# Fitting a helical minibinder to a DUF4488 domain

This site on a DUF4488 domain-containing protein from Bacteroidales poses a problem of mixed chemistry. Its strands and loops place nonpolar side chains among amides, acids and bases, so a binder has to cover greasy patches without leaving the neighboring polar groups short of partners. The starting minibinder, 71 residues long, meets it with an N-terminal loop and two helices.

Target sequence: MKRFFLLLTITAMSSIACLTAQNIPERFAGIWQQKQKITEKNGSERIVHLPVWKILNKDGTFCTFLIANRKGESIITTKGTFAITDETTYVEHITGSITDPSLVNKDNIIKYTFTTDNTMTLTYRMPGAAKEAVEMWTRVKMAMPGQER

Starting binder: EIELDLDNVSPSFPFILAAYFRFEEESDDGNSDSSSIREILADVLEDMLEMKGIDPDDVDFKELYKKYLRR

Co-folded model of the target and the binder:
Amino acid sequence: MKRFFLLLTITAMSSIACLTAQNIPERFAGIWQQKQKITEKNGSERIVHLPVWKILNKDGTFCTFLIANRKGESIITTKGTFAITDETTYVEHITGSITDPSLVNKDNIIKYTFTTDNTMTLTYRMPGAAKEAVEMWTRVKMAMPGQER
Amino acid sequence: EIELDLDNVSPSFPFILAAYFRFEEESDDGNSDSSSIREILADVLEDMLEMKGIDPDDVDFKELYKKYLRR
Repeated sequence: MKRFFLLLTITAMSSIACLTAQNIPERFAGIWQQKQKITEKNGSERIVHLPVWKILNKDGTFCTFLIANRKGESIITTKGTFAITDETTYVEHITGSITDPSLVNKDNIIKYTFTTDNTMTLTYRMPGAAKEAVEMWTRVKMAMPGQER
Repeated sequence: EIELDLDNVSPSFPFILAAYFRFEEESDDGNSDSSSIREILADVLEDMLEMKGIDPDDVDFKELYKKYLRR
């Protein structure tokens, strides 16, 4: 009797564990800053780095935060976990959000492309949105003490 | 000429703008923590406009948000 209940529990936990035990590739880990390309009236282009950051950790946790440059004040806007589902898609599971509390305990399916090792494009569609949102992100460079070559 | 569109300012701008107005309502209830958060959100919105060469004084956030809701 007890062994049958244990087997059912183990089976369900095994399915959950497979999802949560996914190894996060090193190229995802980092502090990422959102950027945007602006086309001027004369056709020239420039890159603007926005005050929007995302931290992706190797342990599968993430957060987003804003920094107001004038006063140096900051706010964590969204937090949760993420998992890589395939070569083009990852999922963010939101556990907290100041910007949209209705997203808490929901999943955000995100298409990703690494244009270089330090730049990525994220594409997603909000519920009810007519078109996809496209975000460009650059990894913040981190120089470590004693780094030489 | 580029028409001002919330997506053209930043993909994050509409979400921050919506949060700003949600905390405006809570601030009217006298919650001091909501007032501090609303000020940070406003500063970030203004920083984003300035980074795009837009004077924040030329923008009515409420009218811009109404355009977003109608999309």

All structures and changes in binding described here are computed, and none has been checked by measurement. Each mutant is compared with the parent, the best design up to that point.

## 1. I40L

Binder I40, in helix 2, rests against target E73 and I75. With leucine there, the design is about as likely to bind, by the model. L40 keeps those neighbors and also reaches target A68 and S74, but the wider contact brings no advantage. Either isomer seems to cover this patch adequately, and I40 stays.

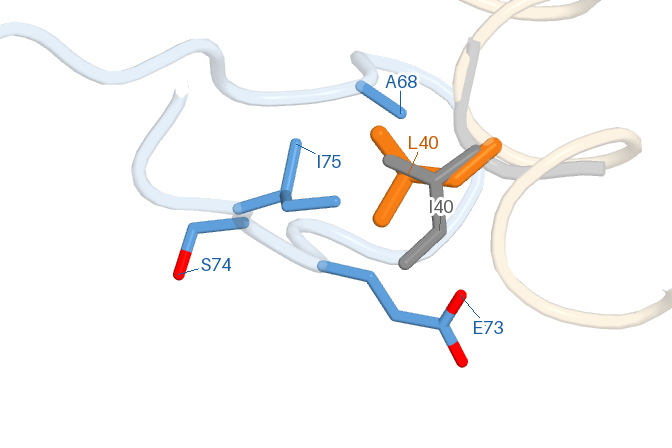
I40L beside target A68, E73, S74 and I75, with the old side chain in gray, the new one in orange and target residues in blue. In every panel, a dashed line is a polar contact in that particular model; the description keeps to bonds found in a majority of the models.

## 2. I16Y+A19D+L41Y

In helix 1, binder I16 contacts target L66 and binder A19 contacts target T99, while L41 in helix 2 only grazes target L66. The model finds this mutant far less likely to bind and cannot place it reliably. Two bulky rings and a new charge may overload a snug, largely nonpolar region, though no single mutation can be blamed. None is kept.

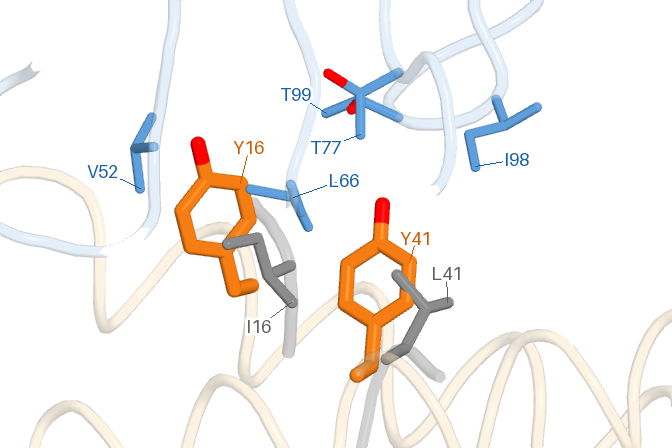
L41Y and I16Y with target V52, L66, T77, I98 and T99.

## 3. R22M

From helix 1, binder R22 hydrogen-bonds to the backbone of target I98 and T99 and leans on P101. Methionine makes binding far less likely, by the model, and leaves no dependable pose. Its side chain is long but cannot donate hydrogen bonds, which suggests that arginine's hold on the target backbone is an anchor. R22 remains.

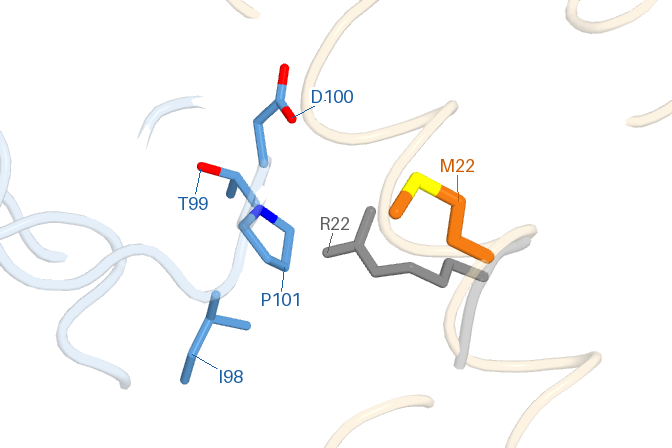
R22M overlaid on the parent's pose, near target I98, T99, D100 and P101.

## 4. S12Y+I16M+I40V

Binder S12, at the start of helix 1, hydrogen-bonds to target Q34. Binder I16 lies on target L66, and binder I40 on target E73 and I75. The predicted chance of binding falls sharply, and the docking becomes uncertain. Replacing a small polar residue with a ring while reshaping two nonpolar contacts offers several possible causes. The parent stands.

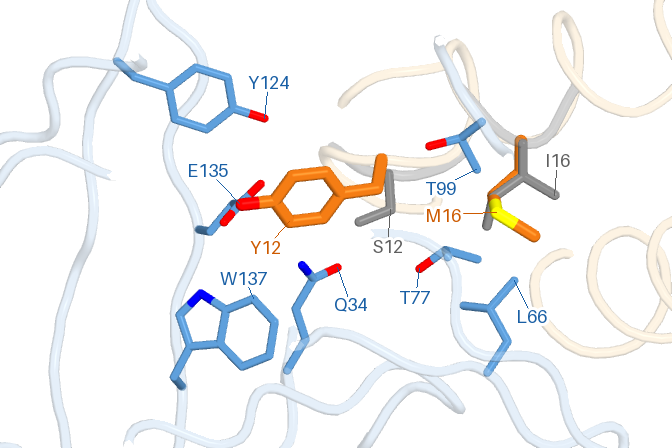
S12Y and I16M overlaid on the parent's pose, among target residues including Q34, L66, Y124 and W137.

## 5. D7Y+F23M+M48R

Binder D7, in the N-terminal loop, forms a salt bridge with target K131. Binder F23 in helix 1 meets target I98, and binder M48 in helix 2 meets target P51. By the model, the mutant is much less likely to bind, with no trustworthy placement. Losing the salt bridge or pushing a charge against proline could each be costly, but this mutant cannot separate its mutations. All are dropped.

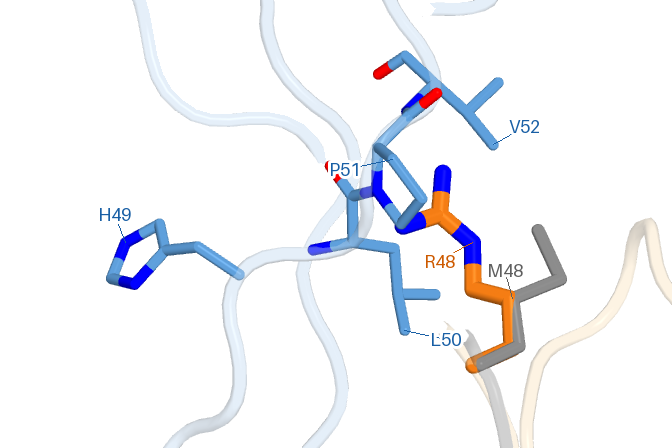
M48R overlaid on the parent's pose, beside target H49, L50, P51 and V52.

## 6. E50V

Binder E50 is one of the helix 2 acids paired with target R70. Valine leaves the modelled likelihood of binding essentially unchanged. V50 makes no lasting contact with the target, while binder D43 picks up a salt bridge to target R70. The acids along this helix appear able to cover for one another. E50 is retained.

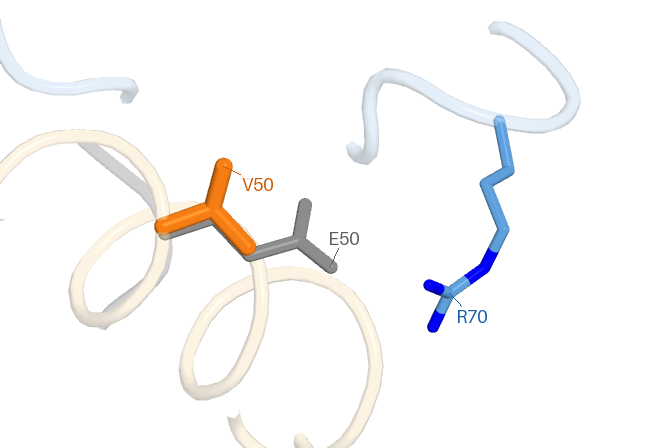
E50V and target R70.

## 7. F23M+D47T+K52E

Binder F23 touches target I98. In helix 2, binder D47 hydrogen-bonds to the backbone of target N69 and pairs with R70, and binder K52 lies against target I38. The model rates the mutant about as likely to bind as the parent, which stays.

Binder M23 loses steady contact, T47 only brushes target P51 and N69, and E52 still meets target I38. Binder D43 now contacts target R70 and bonds to its backbone, perhaps compensating. Since F23M is tolerated here, D7Y or M48R looks the likelier cause in mutant 5.

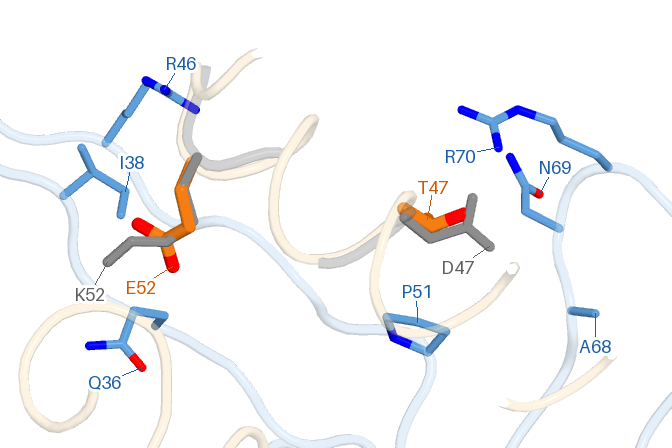
D47T and K52E with target residues including I38, P51, N69 and R70.

## 8. N8D+P11L+A19I

In the binder's loop, N8 makes a backbone hydrogen bond with target Q36, and P11 sits on target E135. Binder A19 faces target T99. Binding is far less likely, by the model, and no convincing complex emerges. Extra bulk at binder position 19 or a disturbed loop could be responsible. None of the mutations goes forward.

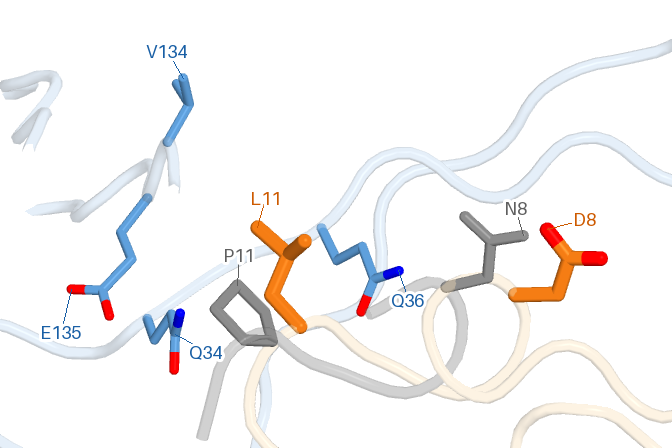
P11L and N8D near target Q34, Q36, V134 and E135.

## 9. A19W

Binder A19 offers only a methyl group to target T99. Tryptophan leaves the design much less likely to bind in the model, without a reliable pose. Helix 1 probably lies too close to this target loop to admit a larger side chain. That would also fit the aspartate and isoleucine in mutants 2 and 8, although both came with other mutations. Alanine stays.

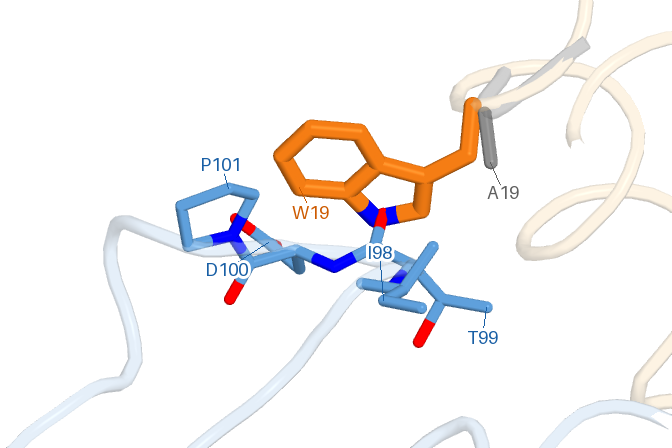
A19W overlaid on the parent's pose, against target I98, T99, D100 and P101.

## 10. S12Y

Here the only mutation falls on binder S12, a hydrogen-bond partner of target Q34. The model makes this mutant far less likely to bind and settles on no firm placement. Tyrosine also has a hydroxyl, but holds it much farther out on a ring that probably does not fit. S12Y alone could therefore account for mutant 4, leaving I16M and I40V unjudged. Serine is kept.

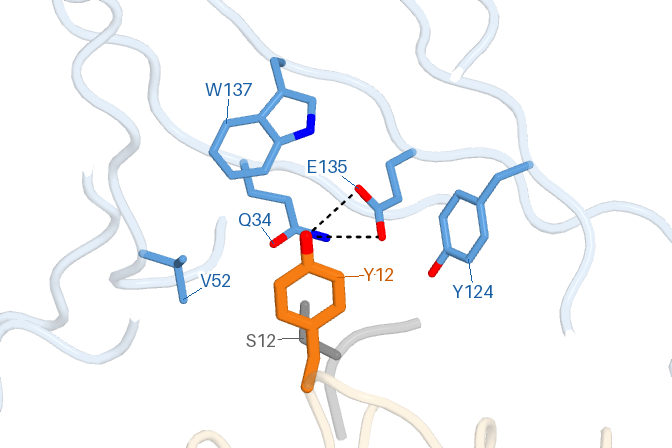
S12Y with target Q34, V52, Y124, E135 and W137.

## 11. P11A

Binder P11, just ahead of helix 1, rests on target E135. The alanine mutant is neither more nor less likely to bind, by the model. A11 keeps the same contact, so a small side chain seems sufficient and proline's rigidity dispensable. The parent keeps P11.

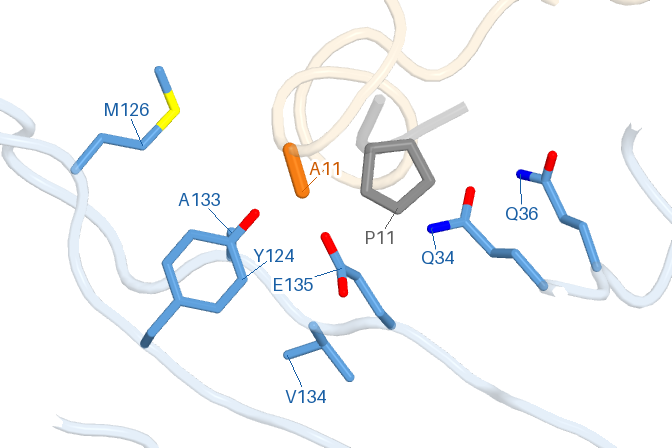
P11A among target residues including A133, V134 and E135.

## 12. D43E

In the parent, binder D43 in helix 2 makes only glancing contact with target A68 and K71. Lengthening it to glutamate hardly shifts the predicted chance of binding. E43 lies against target A68, R70 and K71, hydrogen-bonds to the backbone of the latter two, and forms a salt bridge with R70. The contacts do not explain why so little changes, though the cost of shedding water may offset them. D43 stays.

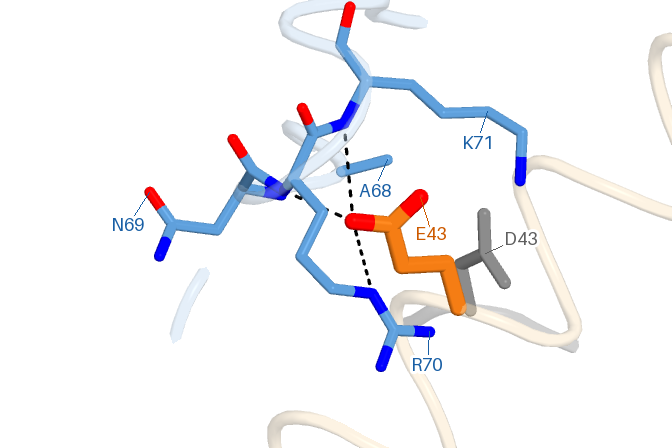
D43E beside target A68, N69, R70 and K71.

## 13. M51L

Late in helix 2, binder M51 spreads over target V48, L50 and P51 and makes a backbone hydrogen bond with target R46. With leucine, the design is more likely to bind, by the model, and becomes the parent.

L51 keeps the backbone bond, but its packing narrows to target L50. Elsewhere, binder V9 gains a backbone hydrogen bond with target Q36, binder S35 bonds to target E73, and binder D43 pairs with target R70. The shorter, less flexible side chain may let the whole binder seat better.

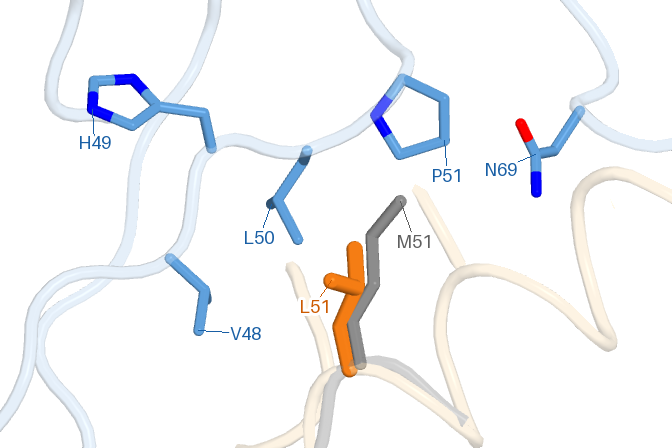
M51L with target V48, H49, L50, P51 and N69.

## 14. F15K

Binder F15, in helix 1, lays its ring on target M126. The model judges the lysine mutant more likely to bind, and F15K is carried forward alongside M51L.

K15 still contacts target M126 and adds packing with D100 and Y124, a salt bridge to D100 and a hydrogen bond to Y124. Binder P11 also reaches target A133. Lysine probably suits this spot because its carbon chain covers the methionine while its amine satisfies polar groups that phenylalanine cannot.

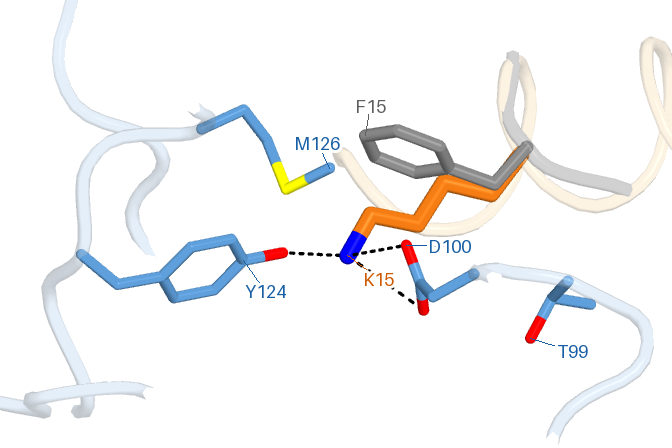
F15K with target T99, D100, Y124 and M126.

## 15. K52Q

Binder K52 touches target I38. Glutamine leaves the design about equally likely to bind, by the model. Q52 trades that contact for a hydrogen bond to target Q36. Binder M48 reaches target V52, and binder D43 no longer sits near the like charge of target E73. These shifts yield no clear net benefit, so the parent is unchanged.

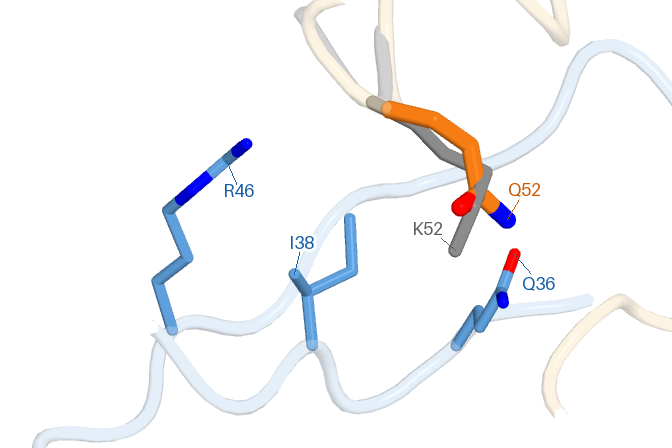
K52Q near target Q36, I38 and R46.

## 16. D28K+I37K+K52Q

Binder D28, in helix 1, has no stable target contact. In helix 2, binder I37 meets target I75 and binder K52 meets target I38. Together the mutations make binding more likely, by the model, and all three enter the parent.

K28 stays off the interface, K37 still lies on target I75, and Q52 contacts target I38 and makes a backbone hydrogen bond with R46. Binder K15 shifts its packing from target Y124 to T99, which binder A19 no longer touches. Binder E39 gains target K71, while binder D43 gains target A68 and moves clear of E73.

K52Q alone changed little, so the gain probably needs one or both new lysines. They reduce the binder's strong negative charge, but the contacts do not establish a cause.

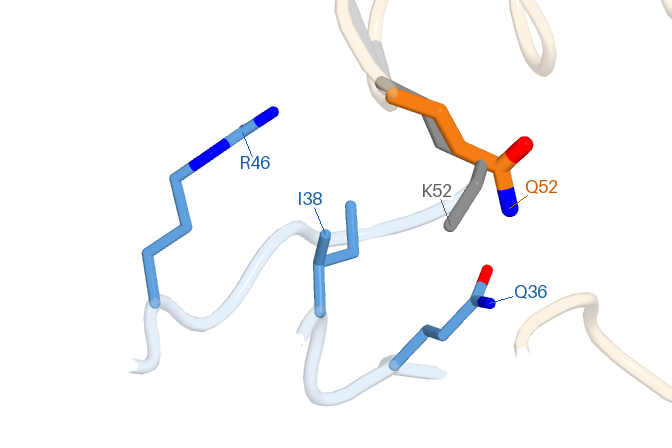
K52Q, one of this mutant's mutations, with target Q36, I38 and R46.

## 17. I40L

In the present parent, binder I40 touches target K71, E73 and I75. Leucine again makes no real difference to the modelled likelihood of binding. L40 exchanges target K71 for A68 and S74. Binder D47 gains a bond to the backbone of target N69, while binder E39 and D43 give up some contacts with the same stretch. The exchange appears roughly even, and I40 remains.

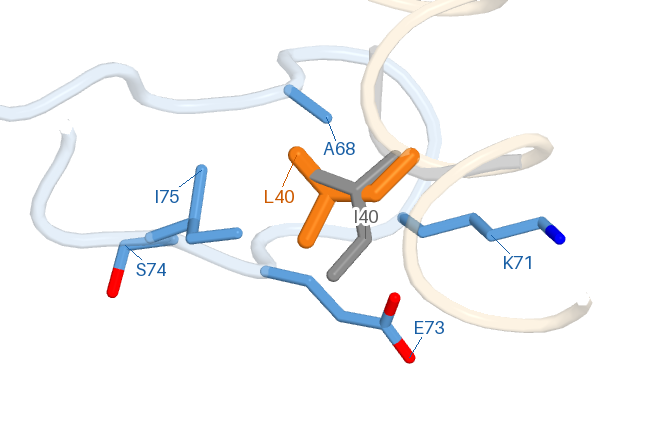
I40L with target A68, K71, E73, S74 and I75.

## 18. S10M

Binder S10, in the N-terminal loop, hydrogen-bonds to target Q34. By the model, the methionine mutant is less likely to bind. M10 rests on target Q36 instead, and binder N8 loses its backbone bond to that residue. Helix 2 gains contacts with target N69 and R70 but loses others with A68 and K71. Nonpolar packing seems a poor substitute for the loop's hydrogen bonds, so S10 is kept.

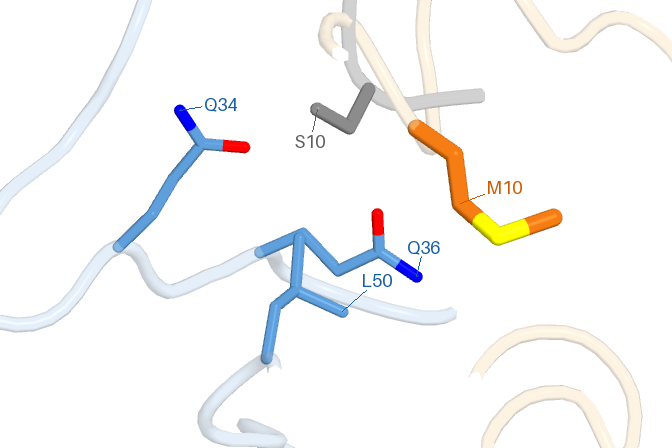
S10M beside target Q34, Q36 and L50.

## 19. D47E

Binder D47 now sits against target P51 and hydrogen-bonds to N69. The glutamate mutant is about as likely to bind as the parent, according to the model. E47 keeps both interactions and adds packing and a backbone bond with target N69. Binder D43 pairs with target K71 but loses its A68 contact and R70 backbone bond, and binder E39 leaves target K71. The longer acid seems merely to redistribute contacts, and D47 stays.

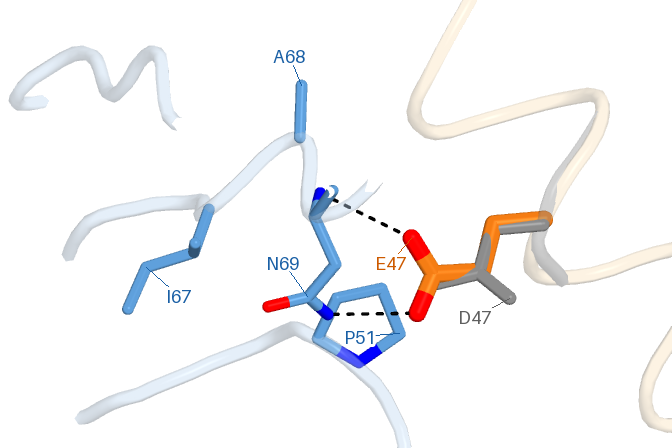
D47E with target P51, I67, A68 and N69.

## What this target asks of a binder

The best design overall is mutant 16, which carries F15K+D28K+I37K+M51L+K52Q. By the model, it is far more likely to bind than the starting design, and its interface is predicted with confidence.

Final binder: EIELDLDNVSPSFPKILAAYFRFEEESKDGNSDSSSKREILADVLEDMLELQGIDPDDVDFKELYKKYLRR

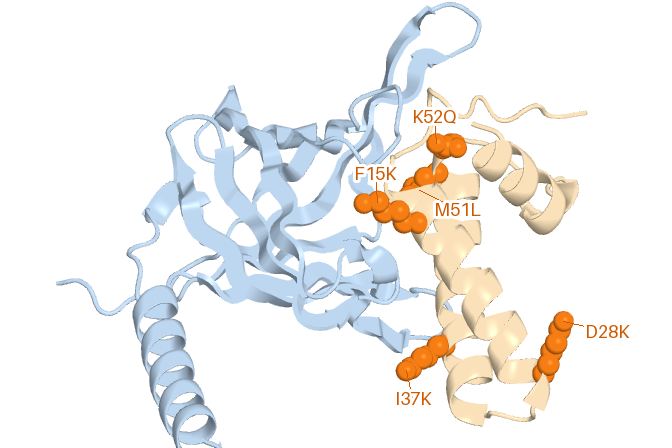
The final complex, with the target in pale blue, the binder in pale orange and side chains that differ from the start as orange spheres.

The predictions favor precise polar contacts around a compact nonpolar center. On the binder, that means small hydrogen-bonding serines at 10 and 12 for target Q34, arginine at 22 for the backbone around target I98, and lysine at 15 to span target M126, D100 and Y124. Leucine is preferred to methionine at binder position 51, against target L50. Binder I16, V44 and M48 cover target L66, A68 and P51, though none was tested alone.

The helix 2 acids facing target N69, R70 and K71 appear individually adaptable, and extra contacts there bring no predicted gain. Binder positions 11, 40 and 52 also accept some variation. The lysines at 28 and 37 are supported only as part of a combination.

The predictions argue against bulk at binder positions 12 and 19, and against trading the hydrogen bonds of S10 or R22 for nonpolar packing.